# Side-chain changes in a minibinder against a SET domain-containing protein

The target is a SET domain-containing protein from Aestuariispira insulae, and the sequence used may be one domain of it. The site spans short helices, strands and several loops, offering aromatic side chains, charged groups and exposed backbone to an 89-residue minibinder. All structures and binding effects described here are computed, and none is an experimental measurement.

Target sequence: MEKGPSQAGESVWTDDQIPDLPGKLSHRIDGIEVRETGSQTKGRGLFAIRPIPAKTVLDLSPVHIIPPADYRIIRDLGCRHHIFAWDQHNGEEISAAIAYGILSFCNHGDQPNARIARDMAGCRMALISTCDIRADEEITIRYFNTRFRDEPN

Starting binder: QNNSFAVDLHLRIRADGDTIYVFVSMEEEDDEERLRLRIVKDGKTYDLTFDQDGKTDEEVDRLIRRTLAELFGLDPEDLEFEVLTPRGR

Folding the sequences together gives this model.
């Protein structure tokens, strides 16, 4: 009688916030698209074409890592709006990333229906639904700071 | 500490001549959302984890203020927050 190992006790805890998607470098479902929102302030947004179940990986795409020295320059430039924070670096600095996925078109929602996740080891970013999304509904994420501009004093 | 910290929010906080840095990460583990804080003050690092279930920006702000008050004896209403991450991404 053969018995495989059945020992429990090792936690698979990682900083990886992406559900297990082994073997894929990138992924995007067919049921999402960029549309004009009709708002001059928001511009374009990401929308569901058909219903999407909760916990669906909508987009998984590689990122380009911006080291802290470059980030310090870029965060004062107009292109700062196209980057994401990435990894804590030293005590006071972070790296950032350019995401090459359609997830970069997601606007903020006060009651978001999706989240982003970072695959730190694989240098990828994912967009994942957090509830059922109806057809023609905008797909939104939480921006941790909902203000449009930071105001240092 | 060799482990990465996925940054969702990066704050500089001024408190009566002190400067404190706070890093916030939203993490999901075993179908539960967790908010992780990394606080850096005077060259020391403090890592804390909280349940994030449904926390708004205002609730996160209050959590940070309470945490700094508890850790450092600071007045939570006298903390000046500066957001260092662009647009909260």
């Amino acid at each position: 009688m053969e018995k495989g190992p059945s020992q429990a006790g090792e936690s698979v805890w990682t900083d990886d916030q992406i559900p297990d998607l082994p073997g894929k470098l990138s992924h995007r479902i067919d049921g999402i698209e960029v549309r004009e929102t009709g708002s001059q302030t928001k511009g374009r947004g990401l929308f569901a074409i058909r219903p999407i179940p909760a916990k669906t990986v909508l987009d998984l795409s590689p990122v380009h890592i911006i080291p802290p020295a470059d980030y310090r320059i870029i965060r004062d430039l107009g292109c700062r709006h196209h980057i994401f924070a990435w990894d804590q670096h030293n005590g006071e600095e972070i790296s950032a990333a350019i995401a090459y996925g359609i997830l970069s078109f997601c606007n903020h929602g006060d009651q978001p229906n999706a989240r982003i996740a970072r695959d730190m080891a694989g240098c990828r970013m994912a967009l994942i639904s957090t509830c059922d999304i109806r057809a023609d509904e905008e797909i939104t994420i939480r921006y941790f700071n909902t203000r449009f501009r930071d105001e240092p004093n | 500490q060799n482990n990465s910290f996925a940054v969702d929010l990066h704050l500089r906080i001024r408190a009566d001549g002190d400067t404190i840095y706070v890093f916030v990460s939203m993490e999901e583990e075993d179908d539960e959302e967790r908010l992780r804080l990394r606080i850096v003050k005077d060259g020391k690092t403090y890592d804390l984890t909280f349940d994030q279930d449904g926390k708004t920006d205002e609730e996160v702000d209050r959590l940070i203020r309470r945490t700094l008050a508890e850790l450092f004896g600071l007045d939570p209403e006298d903390l000046e927050f500066e957001v260092l991450t662009p647009r909260g991404r």

Every change is to the binder. Each variant is made from, and compared with, the parent sequence, meaning the best design up to that point.

## E82Y+R89K

Strand residue E82 has no steady target contact, and R89, at the binder's C-terminus, only grazes target H81, S104, C106 and Y143. The predicted effect is strongly negative, and the variant cannot be placed reliably on the target. Lysine keeps the charge but lacks arginine's flat, hydrogen-bonding guanidinium group, which may matter, although such faint starting contacts explain little.

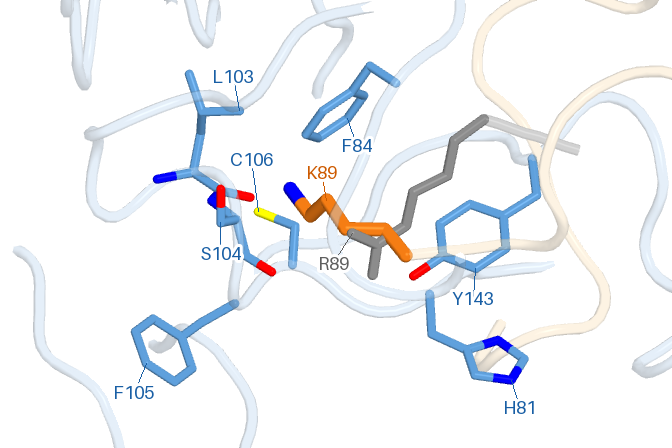
R89K with the variant laid onto the parent's pose, showing the old side chain in gray, the new one in orange and target residues, including H81, S104 and Y143, in blue. Here and below, any dashes link polar atoms that lie close in one sampled model; a bond that most other predictions lack is treated as absent in the text.

## R38L+P86N

R38, on the binder's third strand, hydrogen-bonds to target Q88, while P86 in the C-terminal loop rests against target Y71, R80 and I83. Computed binding falls sharply, leaving no trustworthy binding mode. Leucine's side chain cannot hydrogen-bond, and asparagine lacks proline's rigid ring, so either loss could contribute.

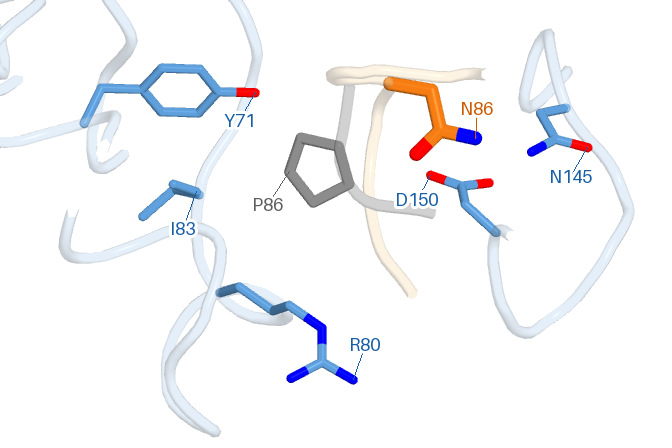
P86N near target Y71, R80 and I83, with the variant laid onto the parent's pose.

## R38K+D57G

R38 bonds to target Q88. D57, in the binder's first helix, forms a salt bridge with target R142 and a hydrogen bond to the T146 backbone. Computed binding goes down. The binder shifts and K38 still bonds to Q88, but G57 merely brushes target R147. Losing the aspartate's interactions is a plausible cause, and glycine may also loosen the helix.

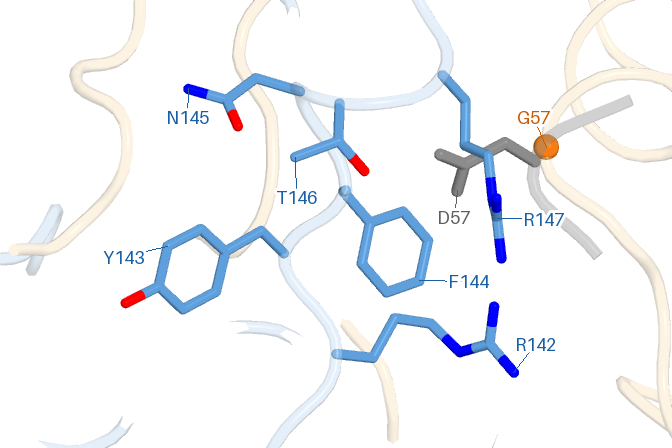
D57G beside target R142, T146 and R147.

## Y21M+D30E

Y21, on the second strand, lies against target E92, whereas loop residue D30 has no lasting partner. The predicted effect is negative. M21 still touches E92 and E30 stays free, but the binder moves, losing the hydrogen bonds from H10 and D57 to the target backbone. The flat ring may brace this edge better than a flexible methionine.

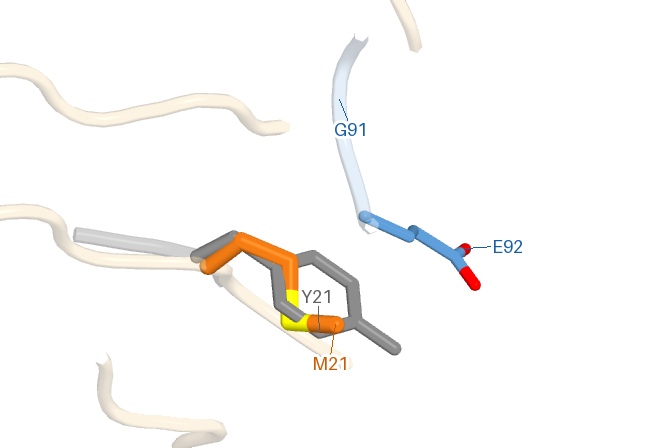
Y21M next to target G91 and E92.

## K55V

Loop residue K55 hydrogen-bonds through its backbone to target R142. With valine here, computed binding goes up. The bond survives, as it does not require a particular side chain. Removing a positive charge beside the target's arginine probably relieves some repulsion. K55V enters the parent sequence.

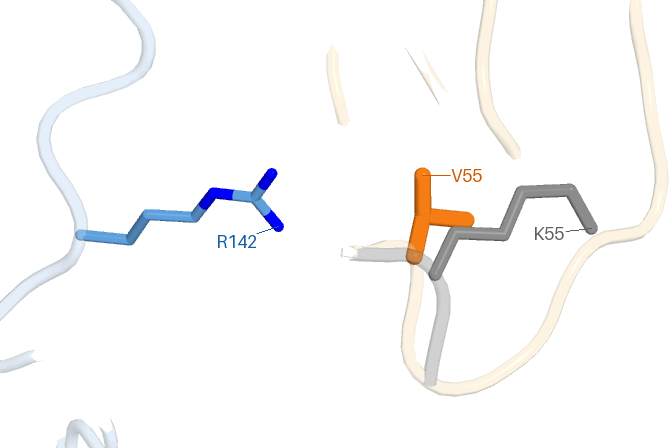
K55V beside target R142.

## R38Y+L84F

R38 bonds to target Q88, and L84, in the C-terminal loop, makes a backbone hydrogen bond to target Y71. The predicted effect is large and negative, with no dependable placement of the binder. The aromatic rings may fit poorly at one or both positions, but there are no new contacts to inspect.

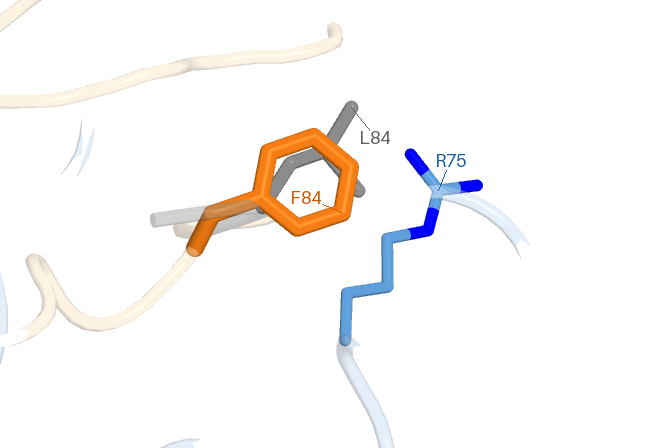
L84F near target R75, with the variant laid onto the parent's pose.

## D78E+R87N

Loop residue D78 makes no steady contact. R87, near the C-terminus, leans on target H81 and bonds to its backbone. The predicted effect is positive. E78 remains free, while N87 bonds to H81 and to the backbone of target I83. The binder repositions, bringing L84 against target R75 and giving up D57's salt bridge. A short, neutral amide may suit this stretch beside target R80 better than arginine, though neither change is tested alone. Both are carried forward.

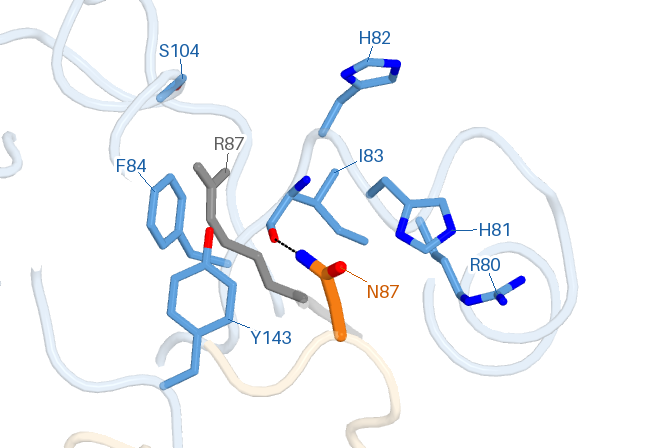
R87N among target R80, H81 and I83.

## Q1V+G88M

The N-terminal Q1 has no regular partner, and G88, in the C-terminal loop, pairs backbone to backbone with target F144. Computed binding drops. V1 is also free, and M88 lies against target F84 instead. The neighbouring N87 and R89 lose bonds to the backbone of target I83 and A85, respectively. Glycine's small size and conformational freedom probably let this tail sit closely on the target.

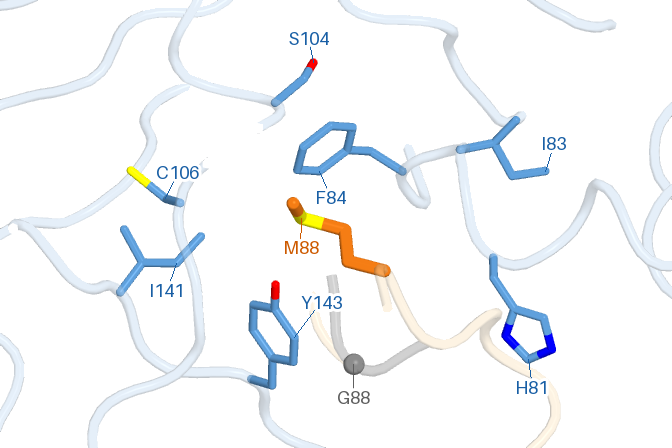
G88M near target F84 and Y143, with the parent laid onto the new pose.

## D47P+P86D

D47, on the fourth strand, touches target G9 and shares a backbone hydrogen bond with it. P86 now rests on target R75 and R80. Computed binding goes down steeply. P47, which has no amide hydrogen and suits strands poorly, loses the contact. In a shifted complex, D86 meets target N145 and forms a salt bridge with R149. That charge pair apparently cannot offset the disturbance to the strand, the tail or both.

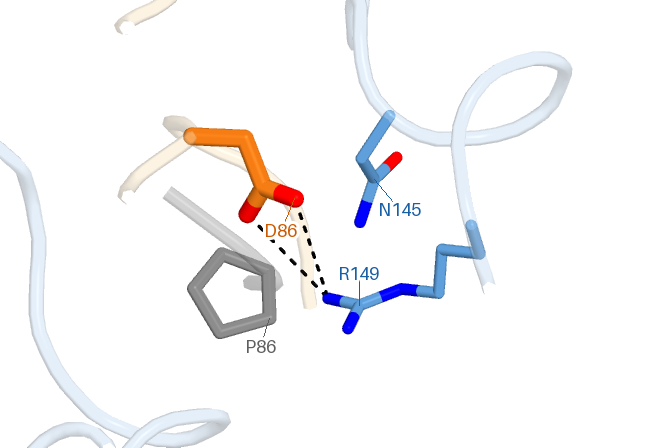
D86 of the P86D change beside target N145 and R149, with the parent laid onto the new pose.

## H10F

H10, on the first strand, bonds to the backbone of target E92 and contacts E93 and I94. The predicted effect of phenylalanine is negative. F10 touches the same residues but makes no hydrogen bond, and N87 loses its bond to target I83. This position appears to need a polar ring, since hydrophobic contact alone does not replace histidine.

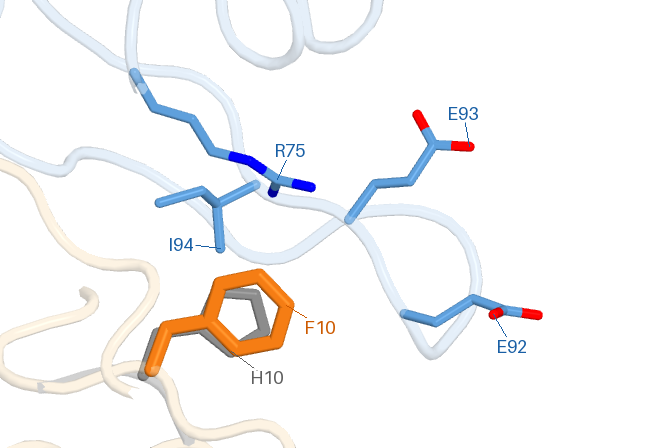
H10F against target E92, E93 and I94.

## L11I+E82Q

L11, on the first strand, contacts target F148, and E82 has no steady partner. Computed binding is essentially unchanged, so the parent sequence stays. I11 preserves the hydrophobic contact, and Q82 bonds to target N153 and the E151 backbone. These bonds involve the target's C-terminal end, which may be too mobile for them to add much.

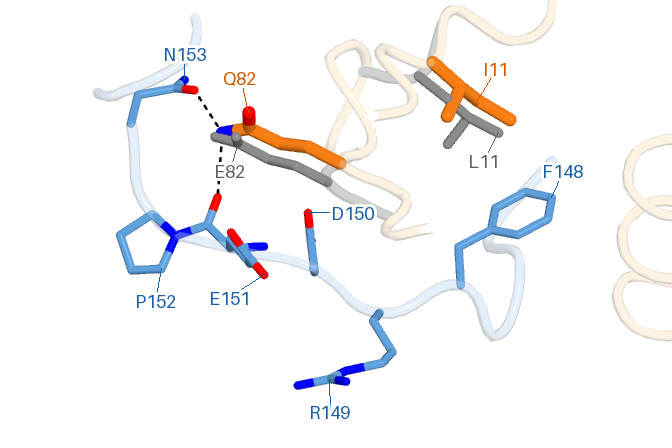
L11I+E82Q beside target F148, E151 and N153.

## P86Q

P86 sits against target R75 and R80. On changing it alone, computed binding goes down. Q86 only skims target F144 and N145, the binder shifts, and L84 loses its hold on target Y71 and R75. Proline likely both supplies a contact surface and shapes the tail, consistent with the asparagine and aspartate variants.

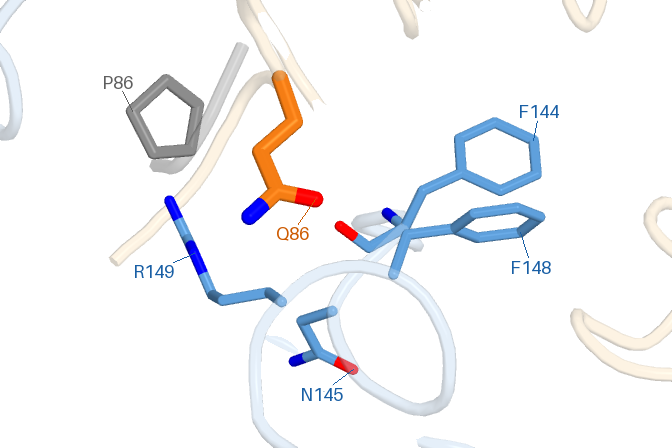
P86Q near target F144 and N145, with the parent laid onto the new pose.

## R38M+R89V

R38 bonds to target Q88. In this parent, R89 is well engaged: it bonds to the backbone of target H81 and S104, lies against F84 and Y143, and pairs its own backbone with A85. The predicted effect is strongly negative. M38 touches Q88 without bonding, and V89 retains only Y143. The lost network around R89 is the likelier cause, although position 38 may contribute.

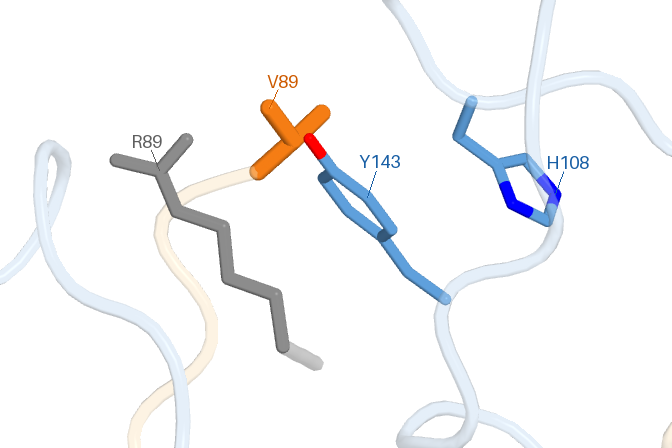
R89V near target H108 and Y143, with the parent laid onto the new pose.

## M26V+E58D

M26, on the second strand, contacts target F144, while E58 in the first helix has no steady partner. Computed binding rises. V26 still meets F144 and D58 remains free, so the contacts do not explain the gain. Valine's preference for strands might help, but the changes are not separated. Both join the parent sequence.

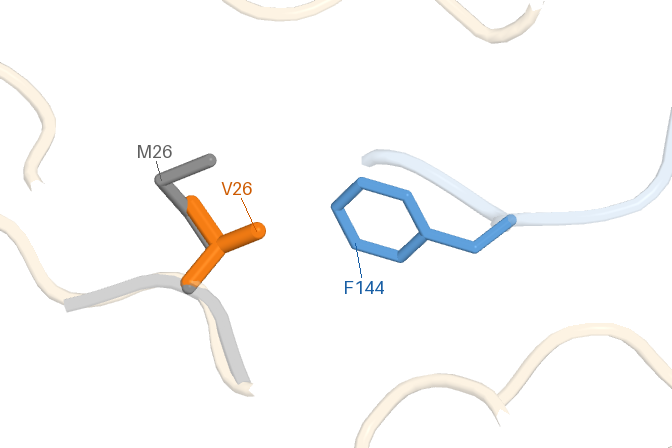
M26V beside target F144.

## F23N+L79N

F23, on the second strand, lies across target Q88, E92 and I94, and loop residue L79 just reaches target R149. The predicted effect is negative and large. The binder moves, N23 meets target W13 instead, and N79 has no partner. Binder F5 also loses its bonds to target D87 and Q88. A small amide probably cannot cover the surface that the phenyl ring does, and losing L79 could also unsettle the fold.

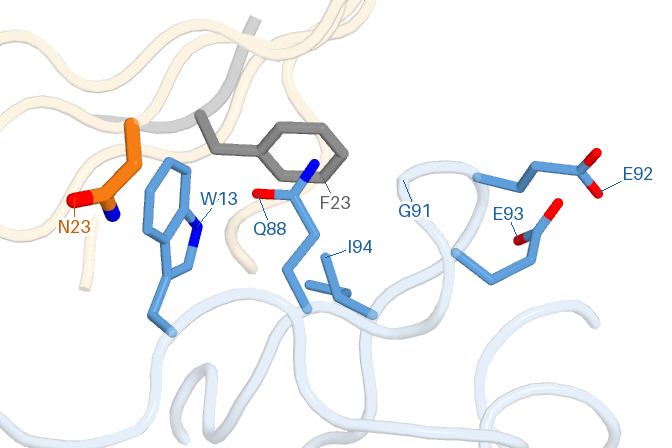
F23N with target W13, Q88, E92 and I94.

## E77N+R89L

Loop residue E77 has no steady contact, whereas R89 engages target H81, F84, A85, S104 and Y143. Computed binding falls heavily. N77 stays free, L89 keeps only Y143, and N87 loses its bonds to the backbone of target R80 and I83. Together with the lysine and valine variants, this suggests that neither charge nor hydrophobic bulk replaces arginine's reach and bonding geometry.

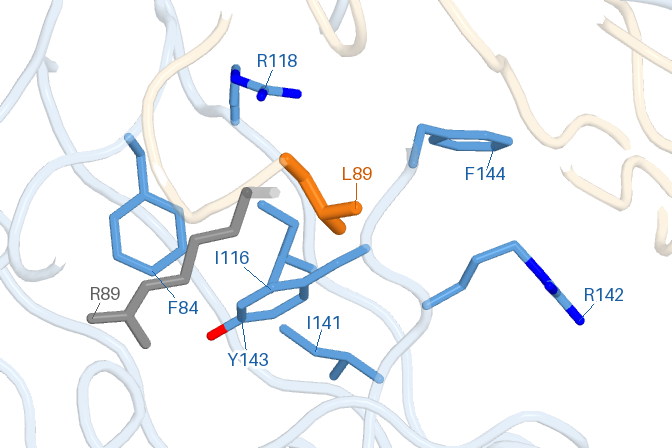
R89L near target F84 and Y143.

## R38Q+L84I

R38 bonds to target Q88, and L84 rests on target R75 while its backbone bonds to Y71. The predicted effect is negative. Q38 keeps the bond to Q88, and I84 still touches R75 but moves its backbone bond to that residue. Isoleucine's branching may reshape the tail, though such similar contacts leave the cause unclear.

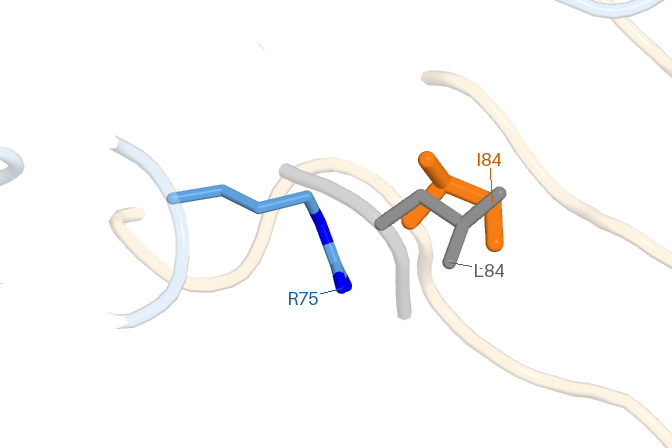
L84I beside target R75.

## The resulting design

The best design carries M26V+K55V+E58D+D78E+R87N. Its predicted binding is far better than that of the starting binder, and its interface is modelled with confidence.

Final binder: QNNSFAVDLHLRIRADGDTIYVFVSVEEEDDEERLRLRIVKDGKTYDLTFDQDGVTDDEVDRLIRRTLAELFGLDPEELEFEVLTPNGR

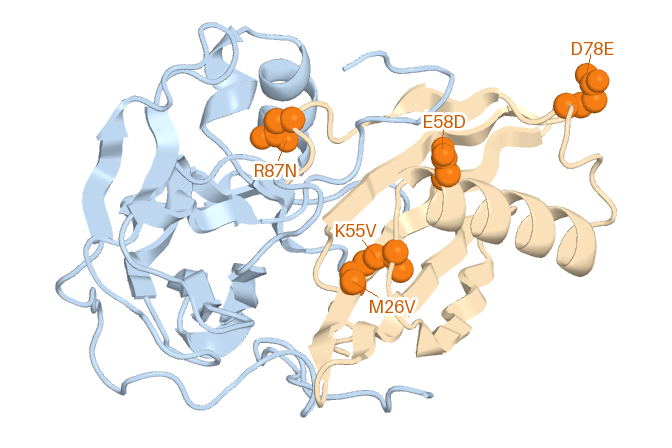
The whole final complex, with the target in pale blue, the binder in pale orange and side chains that differ from the start as orange spheres.

## What the predictions favor

The predictions favor a closely fitted C-terminal tail: proline at 86 against target R75 and R80, a short amide at 87, glycine at 88 and arginine at 89 reaching the backbone of target H81 and S104. Only position 86 is tested alone, so the others are inferred from paired changes.

On the binder's sheet, they favor a hydrogen-bonding histidine at 10 and, less certainly, aromatic rings at 21 and 23 against the target loop around E92. Every variant replacing R38 or L84 lowers computed binding, though always alongside another change. Binder F5 and V7 pair with the backbone of target Q88 and W86, while D8 and E28 form salt bridges with target R118 and R115; these positions are untested.

Target F144 and F148 are met largely by hydrophobic side chains, including binder L9, V26, V55 and V60. Valine is preferred to lysine at 55, near target R142, and aspartate at 57 bonds to target T146. The models argue against returning positive charge to position 55, putting proline or glycine into strands and helices, replacing hydrogen-bonding side chains with purely hydrophobic ones, and disrupting the tail in exchange for a new peripheral contact.